# Shaping a nanobody against a mycobacterial prolyl 4-hydroxylase domain protein

A loop tryptophan, next to a tyrosine and just ahead of a helix rich in charged residues, marked the binding site in this study. The target was a prolyl 4-hydroxylase alpha subunit domain-containing protein from Mycobacteriaceae, and the binder was a nanobody (VHH).

Target sequence: MSTLAQRLEHDRIAWDDNFLSPQDCAAFVEGLQFALWRRSSVVSRAPAGQLKSFQSPRRTSQSTTQYWFPDDLRPRLADLESAVCTALGVEAARLEYWQALRYGYRTGFKRHHDAGLFATEPGGERATTVLLYLHSPDEGGSTWFPNLHLSVAARAGRLLAWKNLAPDGSPDPVMDHVARQVRKGRKIALTTWARVNHGARQ

Starting nanobody: EVQLVESGGGLVQPGGSLTLSCAASGFTISSEINAWYRQAPGKKRELVAGVPPGGAVDYMDSVKGRFTISRDNAKNSVYLQMNSLRAEDTAVYYCAAEGPDLRSKTYWGQGTLVTVSS

Backbone model:
Amino acid sequence: MSTLAQRLEHDRIAWDDNFLSPQDCAAFVEGLQFALWRRSSVVSRAPAGQLKSFQSPRRTSQSTTQYWFPDDLRPRLADLESAVCTALGVEAARLEYWQALRYGYRTGFKRHHDAGLFATEPGGERATTVLLYLHSPDEGGSTWFPNLHLSVAARAGRLLAWKNLAPDGSPDPVMDHVARQVRKGRKIALTTWARVNHGARQ
Amino acid sequence: EVQLVESGGGLVQPGGSLTLSCAASGFTISSEINAWYRQAPGKKRELVAGVPPGGAVDYMDSVKGRFTISRDNAKNSVYLQMNSLRAEDTAVYYCAAEGPDLRSKTYWGQGTLVTVSS
């Protein structure tokens, strides 16, 4: 088990400041400009139990998913996925498809939790969040964990990961977080989640 | 043998319409990400539209509202309906099938030329 995986297991949140080189970050940013981007959605569960997706002023980023990355990014993403899985001790079969996120001036994502909606979905609940910053904003854009009193700057090349679930499998409220507004420049990131079980990509 | 065969390209006036077809053989297209790419002379190949195995279709911004991608699983085929064509839509159009595994080979057709000219 790697040092990063050991820290993640023990501290439930861990990061590596130099996970990707500046050159690899730039290559992803260049390729992702040709992805199919849309305004980000939020997900909730309706009273009847179905997941619903909608646009909300609480989340003002743009998103794209692995489906819509240009084909020439696939080998680079495959290498990144292998490196992330090795570093965090996570099986690729547990991952959701990657998403990319981009934030411009005054965009962000208000306080939320990544787990709580997927327990009955293929793959089960989001056990681990994986966040990789590709492009640093000039000002703002940190990932803020109010209950940990922890602010993580959106530094290009930094991998950040955290465990979402308490030992009983319920969402751990300690991991509530905010994507603070970008005040200058752009923030670009890749994200995925490791589910409790295999099958999220089916 | 896996094959993708595009058809339906041609010369059309601005404002006109074309339907591109992509017939797949040797695999089931519904298990793949099916996409249309295009490449104009001297330009990088760009993703135009896609349909994932179970998900919603999507389009590049410049074609949204004018192009429609669809998949017919019974015919193992993907289509691109192109309406309100513009000179800047002139390109060779390629059908692609991309496996969900990032290391899977992407299959490409040979391309079909679309020319939009007066």

All structures and binding effects described here were computed, not measured. Residues are numbered sequentially along each chain, without an antibody numbering scheme.

At the start, the nanobody's framework and first two binding loops, CDR1 and CDR2, covered the target's Trp68, Tyr67 and Leu36. CDR3 followed the target helix from Asp71 to Ser82.

## Trial 1: Gly99Tyr and Leu102Gln

With Gly99Tyr and Leu102Gln, predicted binding fell far below that of the starting design, which was retained. In CDR3, the backbone of Gly99 had hydrogen-bonded to target Arg74, while Leu102 lay against target Gln66, Arg74, Leu77 and Ala78. The variant could not be placed reliably, so crowding by tyrosine and the loss of a nonpolar contact both remained possible causes.

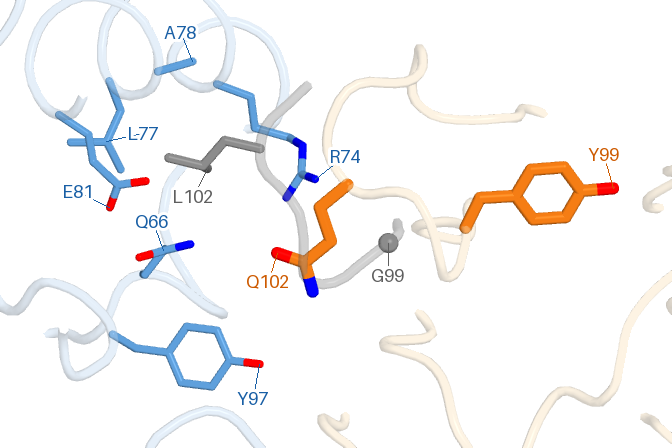
Leu102Gln and Gly99Tyr laid onto the earlier pose near target Gln66, Arg74, Leu77 and Ala78, with old side chains gray, new ones orange and target residues blue. The close-ups each come from a single predicted structure, whose polar contacts are dashed; only those that persist from model to model count as bonds in the text.

## Trial 2: Ala56Ile and Gly99Pro

Introducing Ala56Ile and Gly99Pro increased predicted affinity, and both were carried forward. In CDR2, Ile56 rested against target Trp68, which alanine had only grazed, while binder Pro52 lost contact with that ring. Pro99 kept the backbone bond to target Arg74, and framework Lys64 gained a hydrogen bond to the backbone of target Trp37. Neither mutation could be credited alone.

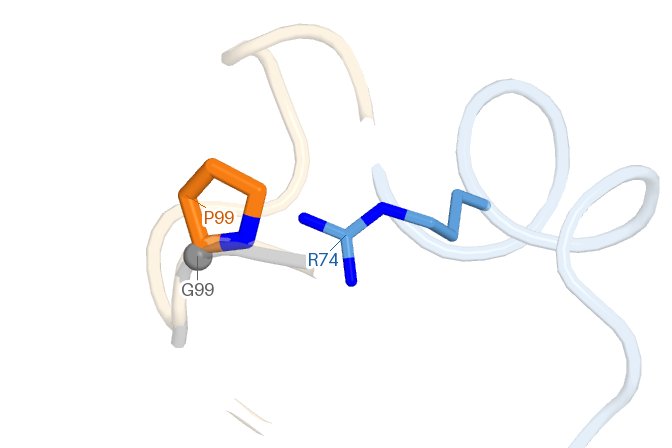
Gly99Pro beside target Arg74.

## Trial 3: Asp58Ala

The Asp58Ala variant was predicted to bind better and became the best design so far. This CDR2 position gave up its salt bridge to target Arg38 but stayed against target Leu36 and Trp68. Partly burying a carboxylate beside those nonpolar side chains may have cost more than the salt bridge repaid.

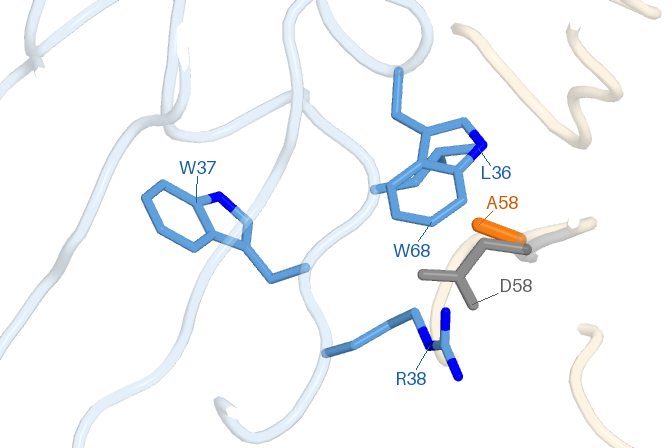
Asp58Ala among target Leu36, Trp37, Arg38 and Trp68.

## Trial 4: Leu102Asp

Leu102Asp was expected to make a far poorer binder than the best design so far and was discarded. Leucine had leaned on target Arg74, Leu77 and Ala78, whereas aspartate found no lasting partner. The pose shifted, and framework Tyr37 lost its hold on target Asp71. A short, charged side chain probably could not cover this largely nonpolar patch of the helix.

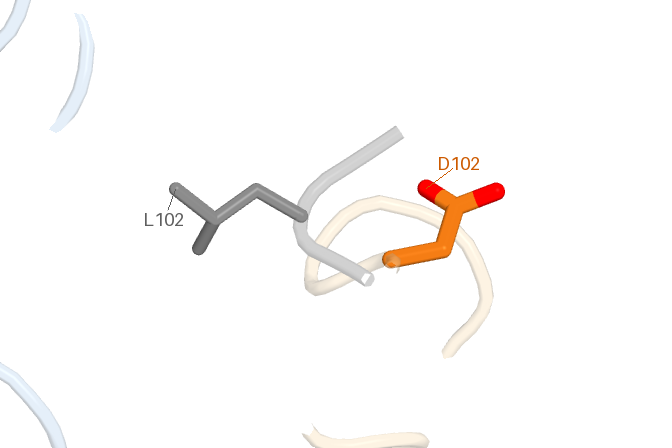
Leu102Asp, with the old binder laid onto the new pose and no target residue near enough to draw.

## Trial 5: Val57Thr and Glu98Met

The computed effect of Val57Thr with Glu98Met was favorable, and both were adopted. In CDR2, Thr57 remained as marginal to the interface as valine had been. In CDR3, Glu98 had paired with target Arg74 while sitting near the like charge of target Asp71, and methionine lay against both. Relief of that repulsion was a plausible reason for the gain, although it was not tested separately.

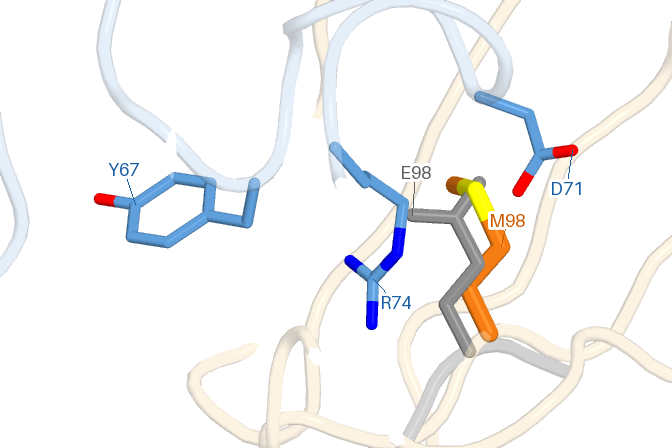
Glu98Met near target Tyr67, Asp71 and Arg74.

## Trial 6: Tyr59Arg and Pro99Leu

Modelled binding moved downward after Tyr59Arg and Pro99Leu, so neither was kept. In CDR2, Tyr59 had skimmed target Leu36 and Trp37, and arginine skimmed only Leu36. Leu99 preserved the backbone bond to target Arg74. Other contacts came and went, with binder Lys64 losing its bond to target Trp37, but none clearly explained the decline.

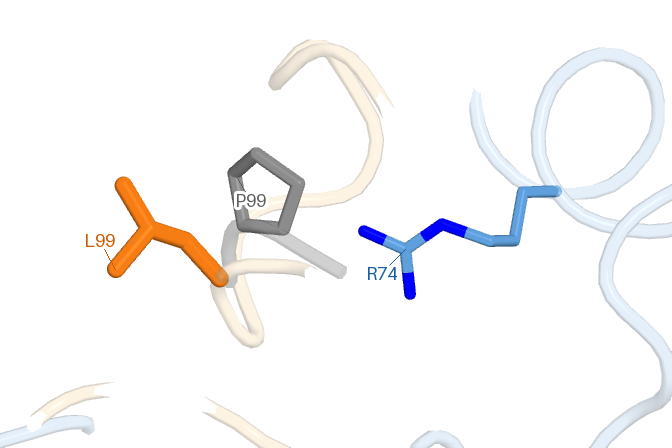
Pro99Leu beside target Arg74.

## Trial 7: Glu32Tyr, Pro52Leu and Pro100Phe

Together, Glu32Tyr, Pro52Leu and Pro100Phe raised predicted affinity, and all three entered the best design so far. Leu52 reached target Tyr67 and Trp68, where proline had met only Tyr67. In CDR3, Phe100 replaced glancing contacts with packing against target Tyr67 and Tyr97. Position 32 in CDR1 had no steady partner before or after. Fuller coverage of the aromatic rings probably helped, though the individual contributions were unresolved.

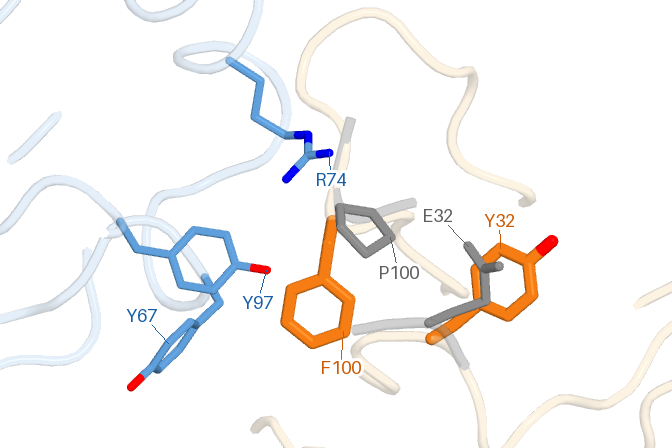
Pro100Phe and Glu32Tyr with target Tyr67, Arg74 and Tyr97.

## Trial 8: Leu52Arg, Asp101Lys and Thr106Val

The variant with Leu52Arg, Asp101Lys and Thr106Val showed no clear predicted gain or loss and was set aside. Arg52 still covered target Tyr67 and Trp68 and added a hydrogen bond to the tyrosine. In CDR3, position 101 kept its backbone bond to target Arg74 despite the charge reversal. Val106 exchanged threonine's hydrogen bond and packing with target Asp71 for contact with Arg74. These changes may have been individually small, or may have cancelled.

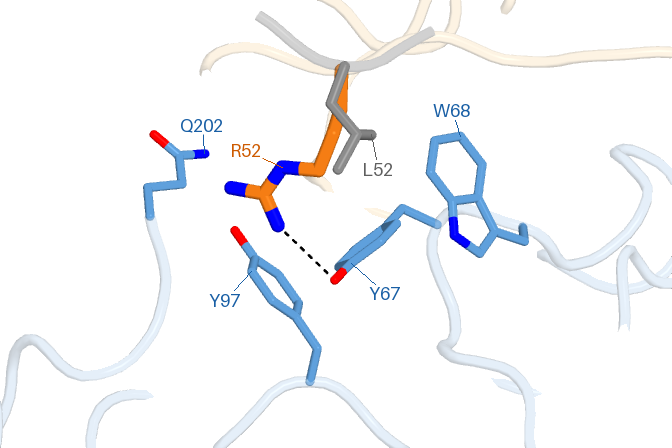
Leu52Arg near target Tyr67, Trp68, Tyr97 and Gln202.

## Trial 9: Pro99Asp and Leu102Val

Pro99Asp with Leu102Val was predicted to be about on par with the best design so far, which stayed in place. Asp99 maintained the backbone bond to target Arg74. Val102 no longer reached target Gln66 or Leu77 but still touched Arg74 and Ala78, suggesting that a smaller side chain could serve if it remained nonpolar.

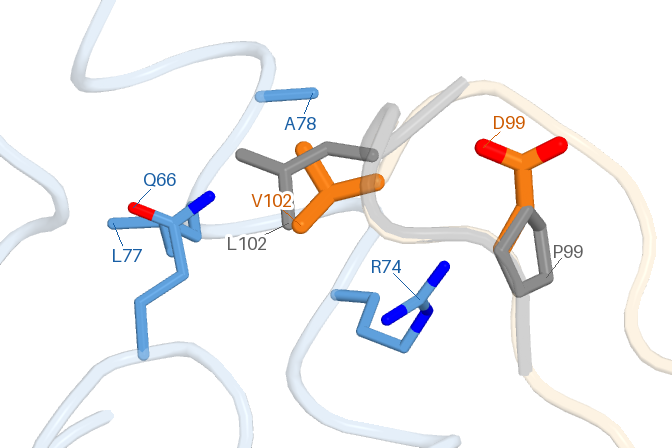
Leu102Val and Pro99Asp with target Gln66, Arg74, Leu77 and Ala78.

## Trial 10: Gly50Val and Ala58Ile

The prediction for Gly50Val with Ala58Ile was strongly unfavorable, and the pair was dropped. In CDR2, Val50 pressed on target Trp68, which glycine had only brushed, and Ile58 traded alanine's contact with target Leu36 for one with Tyr67. The nanobody shifted, breaking the bond from its Tyr37 to the backbone of target Asp71. The added bulk apparently did not fit the earlier pose.

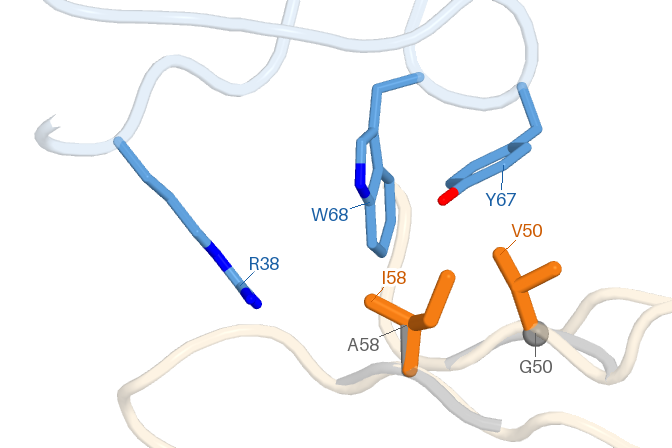
Ala58Ile and Gly50Val near target Arg38, Tyr67 and Trp68, with the old binder laid onto the new pose.

## Trial 11: Pro99Asp

After Pro99Asp alone, modelled binding moved neither clearly up nor down, and proline stayed. Both residues bonded to target Arg74 through the backbone, which suggested that the proline ring itself was dispensable.

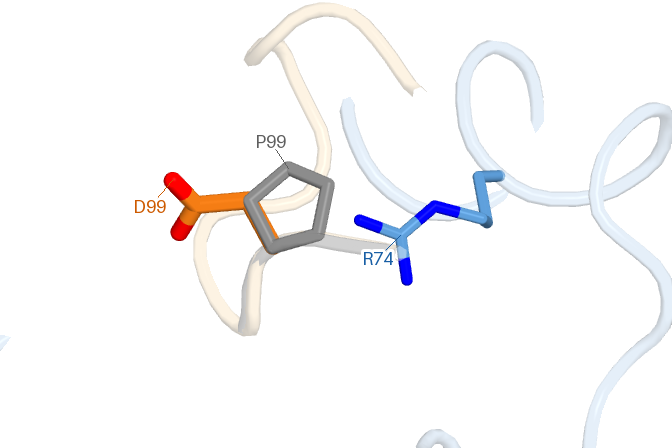
Pro99Asp beside target Arg74.

## Trial 12: Pro99Asp and Arg103Met

Introducing Pro99Asp with Arg103Met sharply decreased predicted affinity, and the variant was rejected. In CDR3, Arg103 had formed a salt bridge with target Asp79, hydrogen-bonded to Ser82 and the Ala78 backbone, and lain against Ala78. No dependable pose emerged for the variant. Because Pro99Asp alone was neutral, the loss pointed to methionine, which cannot reproduce arginine's charge or donate its side-chain hydrogen bonds.

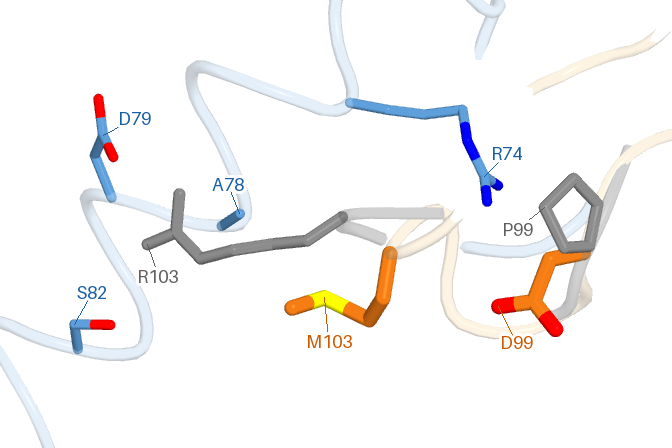
Arg103Met and Pro99Asp laid onto the earlier pose, with target Arg74, Ala78, Asp79 and Ser82.

## Trial 13: Gly50Phe and Ala58Glu

The variant with Gly50Phe and Ala58Glu was predicted to bind far worse and was dropped. Phe50 met target Tyr67 and Trp68, while Glu58 left alanine's nonpolar partners for a salt bridge with target Arg38. The pose moved, separating binder Ile33 from target Tyr67 and binder Leu47 from target Leu36. The new contacts seemingly could not compensate for that displacement.

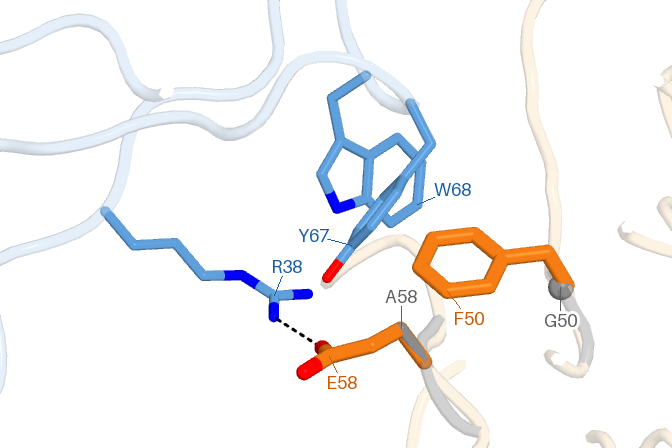
Ala58Glu and Gly50Phe near target Arg38, Tyr67 and Trp68, with the old binder laid onto the new pose.

## Trial 14: Phe100Tyr

Phe100Tyr gave a binder expected to roughly match the best design so far, and phenylalanine was retained. Either ring sat against target Tyr67 and Tyr97, so the hydroxyl appeared to add little.

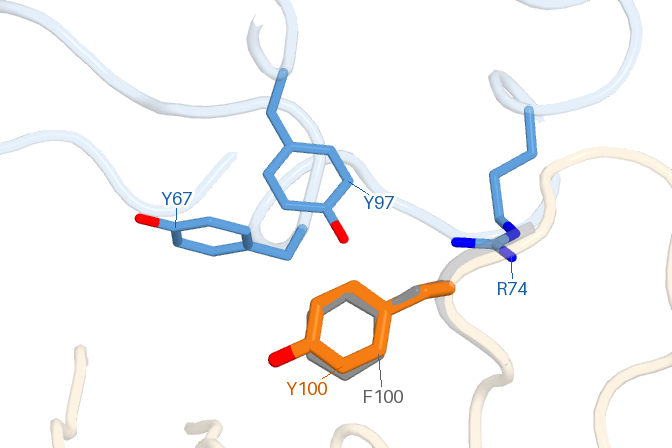
Phe100Tyr with target Tyr67, Arg74 and Tyr97.

## Trial 15: Gly50Phe

Evaluated alone, Gly50Phe had a strongly unfavorable computed effect, and glycine stayed. The ring engaged target Leu36, Tyr67 and Trp68, but the binder's Leu52, Ala58 and Lys64 lost contacts with target Trp68, Leu36 and Trp37, respectively. Although glycine scarcely met the target, it probably left room for these residues to approach closely.

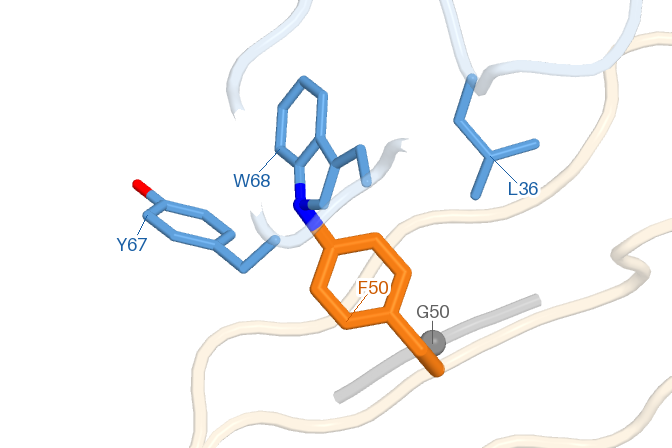
Gly50Phe among target Leu36, Tyr67 and Trp68.

## Trial 16: Ile33Val and Thr106Arg

Predicted binding dropped steeply after Ile33Val and Thr106Arg, and neither was adopted. In CDR1, Val33 kept isoleucine's contacts with target Tyr67 and Trp68. Arg106 replaced threonine's hydrogen bond to target Asp71 with a salt bridge and bonded to the backbone of target Phe69. It also brought positive charge close to target Arg74, and binder Tyr37 lost its bond to Asp71. Repulsion or crowding by arginine was plausible, but a cost from Val33 could not be excluded.

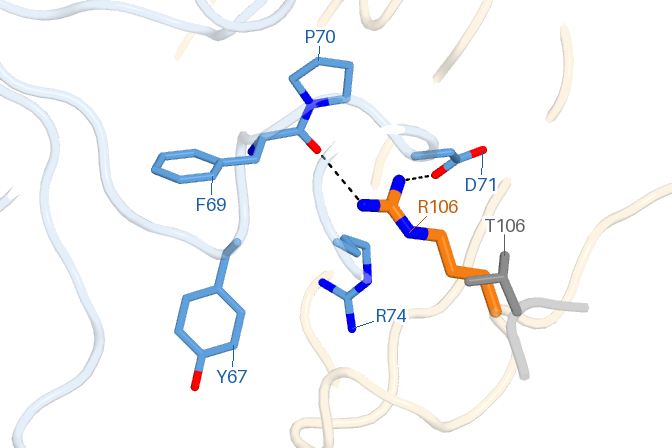
Thr106Arg near target Tyr67, Phe69, Pro70, Asp71 and Arg74.

## The final design

The design from trial 7 was the best overall. It carried Glu32Tyr, Pro52Leu, Ala56Ile, Val57Thr, Asp58Ala, Glu98Met, Gly99Pro and Pro100Phe. It was predicted to bind far better than the starting nanobody, with a confidently modelled interface.

Final sequence: EVQLVESGGGLVQPGGSLTLSCAASGFTISSYINAWYRQAPGKKRELVAGVLPGGITAYMDSVKGRFTISRDNAKNSVYLQMNSLRAEDTAVYYCAAMPFDLRSKTYWGQGTLVTVSS

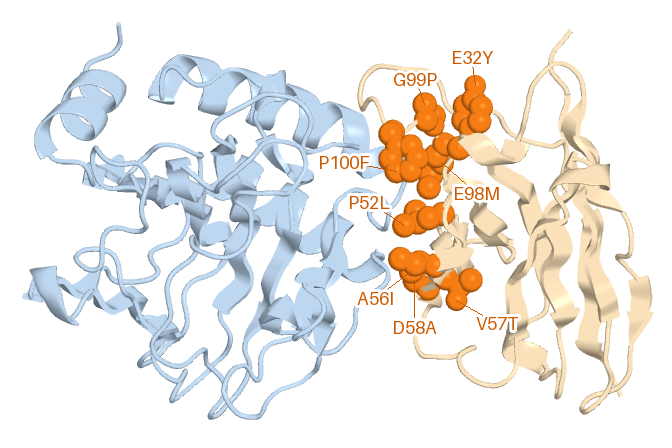
The final complex, with the target pale blue, the binder pale orange and side chains that differ from the start as orange spheres.

## What this target wants from a binder

Around the target's Leu36, Tyr67, Trp68 and Tyr97, the predictions favored a close, largely nonpolar fit. The binder supplied it with Ile33, Leu47, Leu52 and phenylalanine or tyrosine at 100, while staying small at Gly50 and Ala58.

Along the target helix, they favored binder Arg103 facing Asp79 and Ser82, and a nonpolar residue such as leucine at 102 over Ala78. Binder positions 99 and 101 held target Arg74 through the backbone and tolerated some substitution, although both variants with a large residue at 99 fared worse. Target Asp71 was met by the binder's uncharged Tyr37, Thr106 and Trp108, and the preferred design also had a neutral residue at 98.

The predictions argued against bulk at 50, an acid at 58 or 102, removal of Arg103 and, less certainly, arginine at 106. Added contacts, even salt bridges, brought no predicted benefit when the nanobody was displaced from its pose.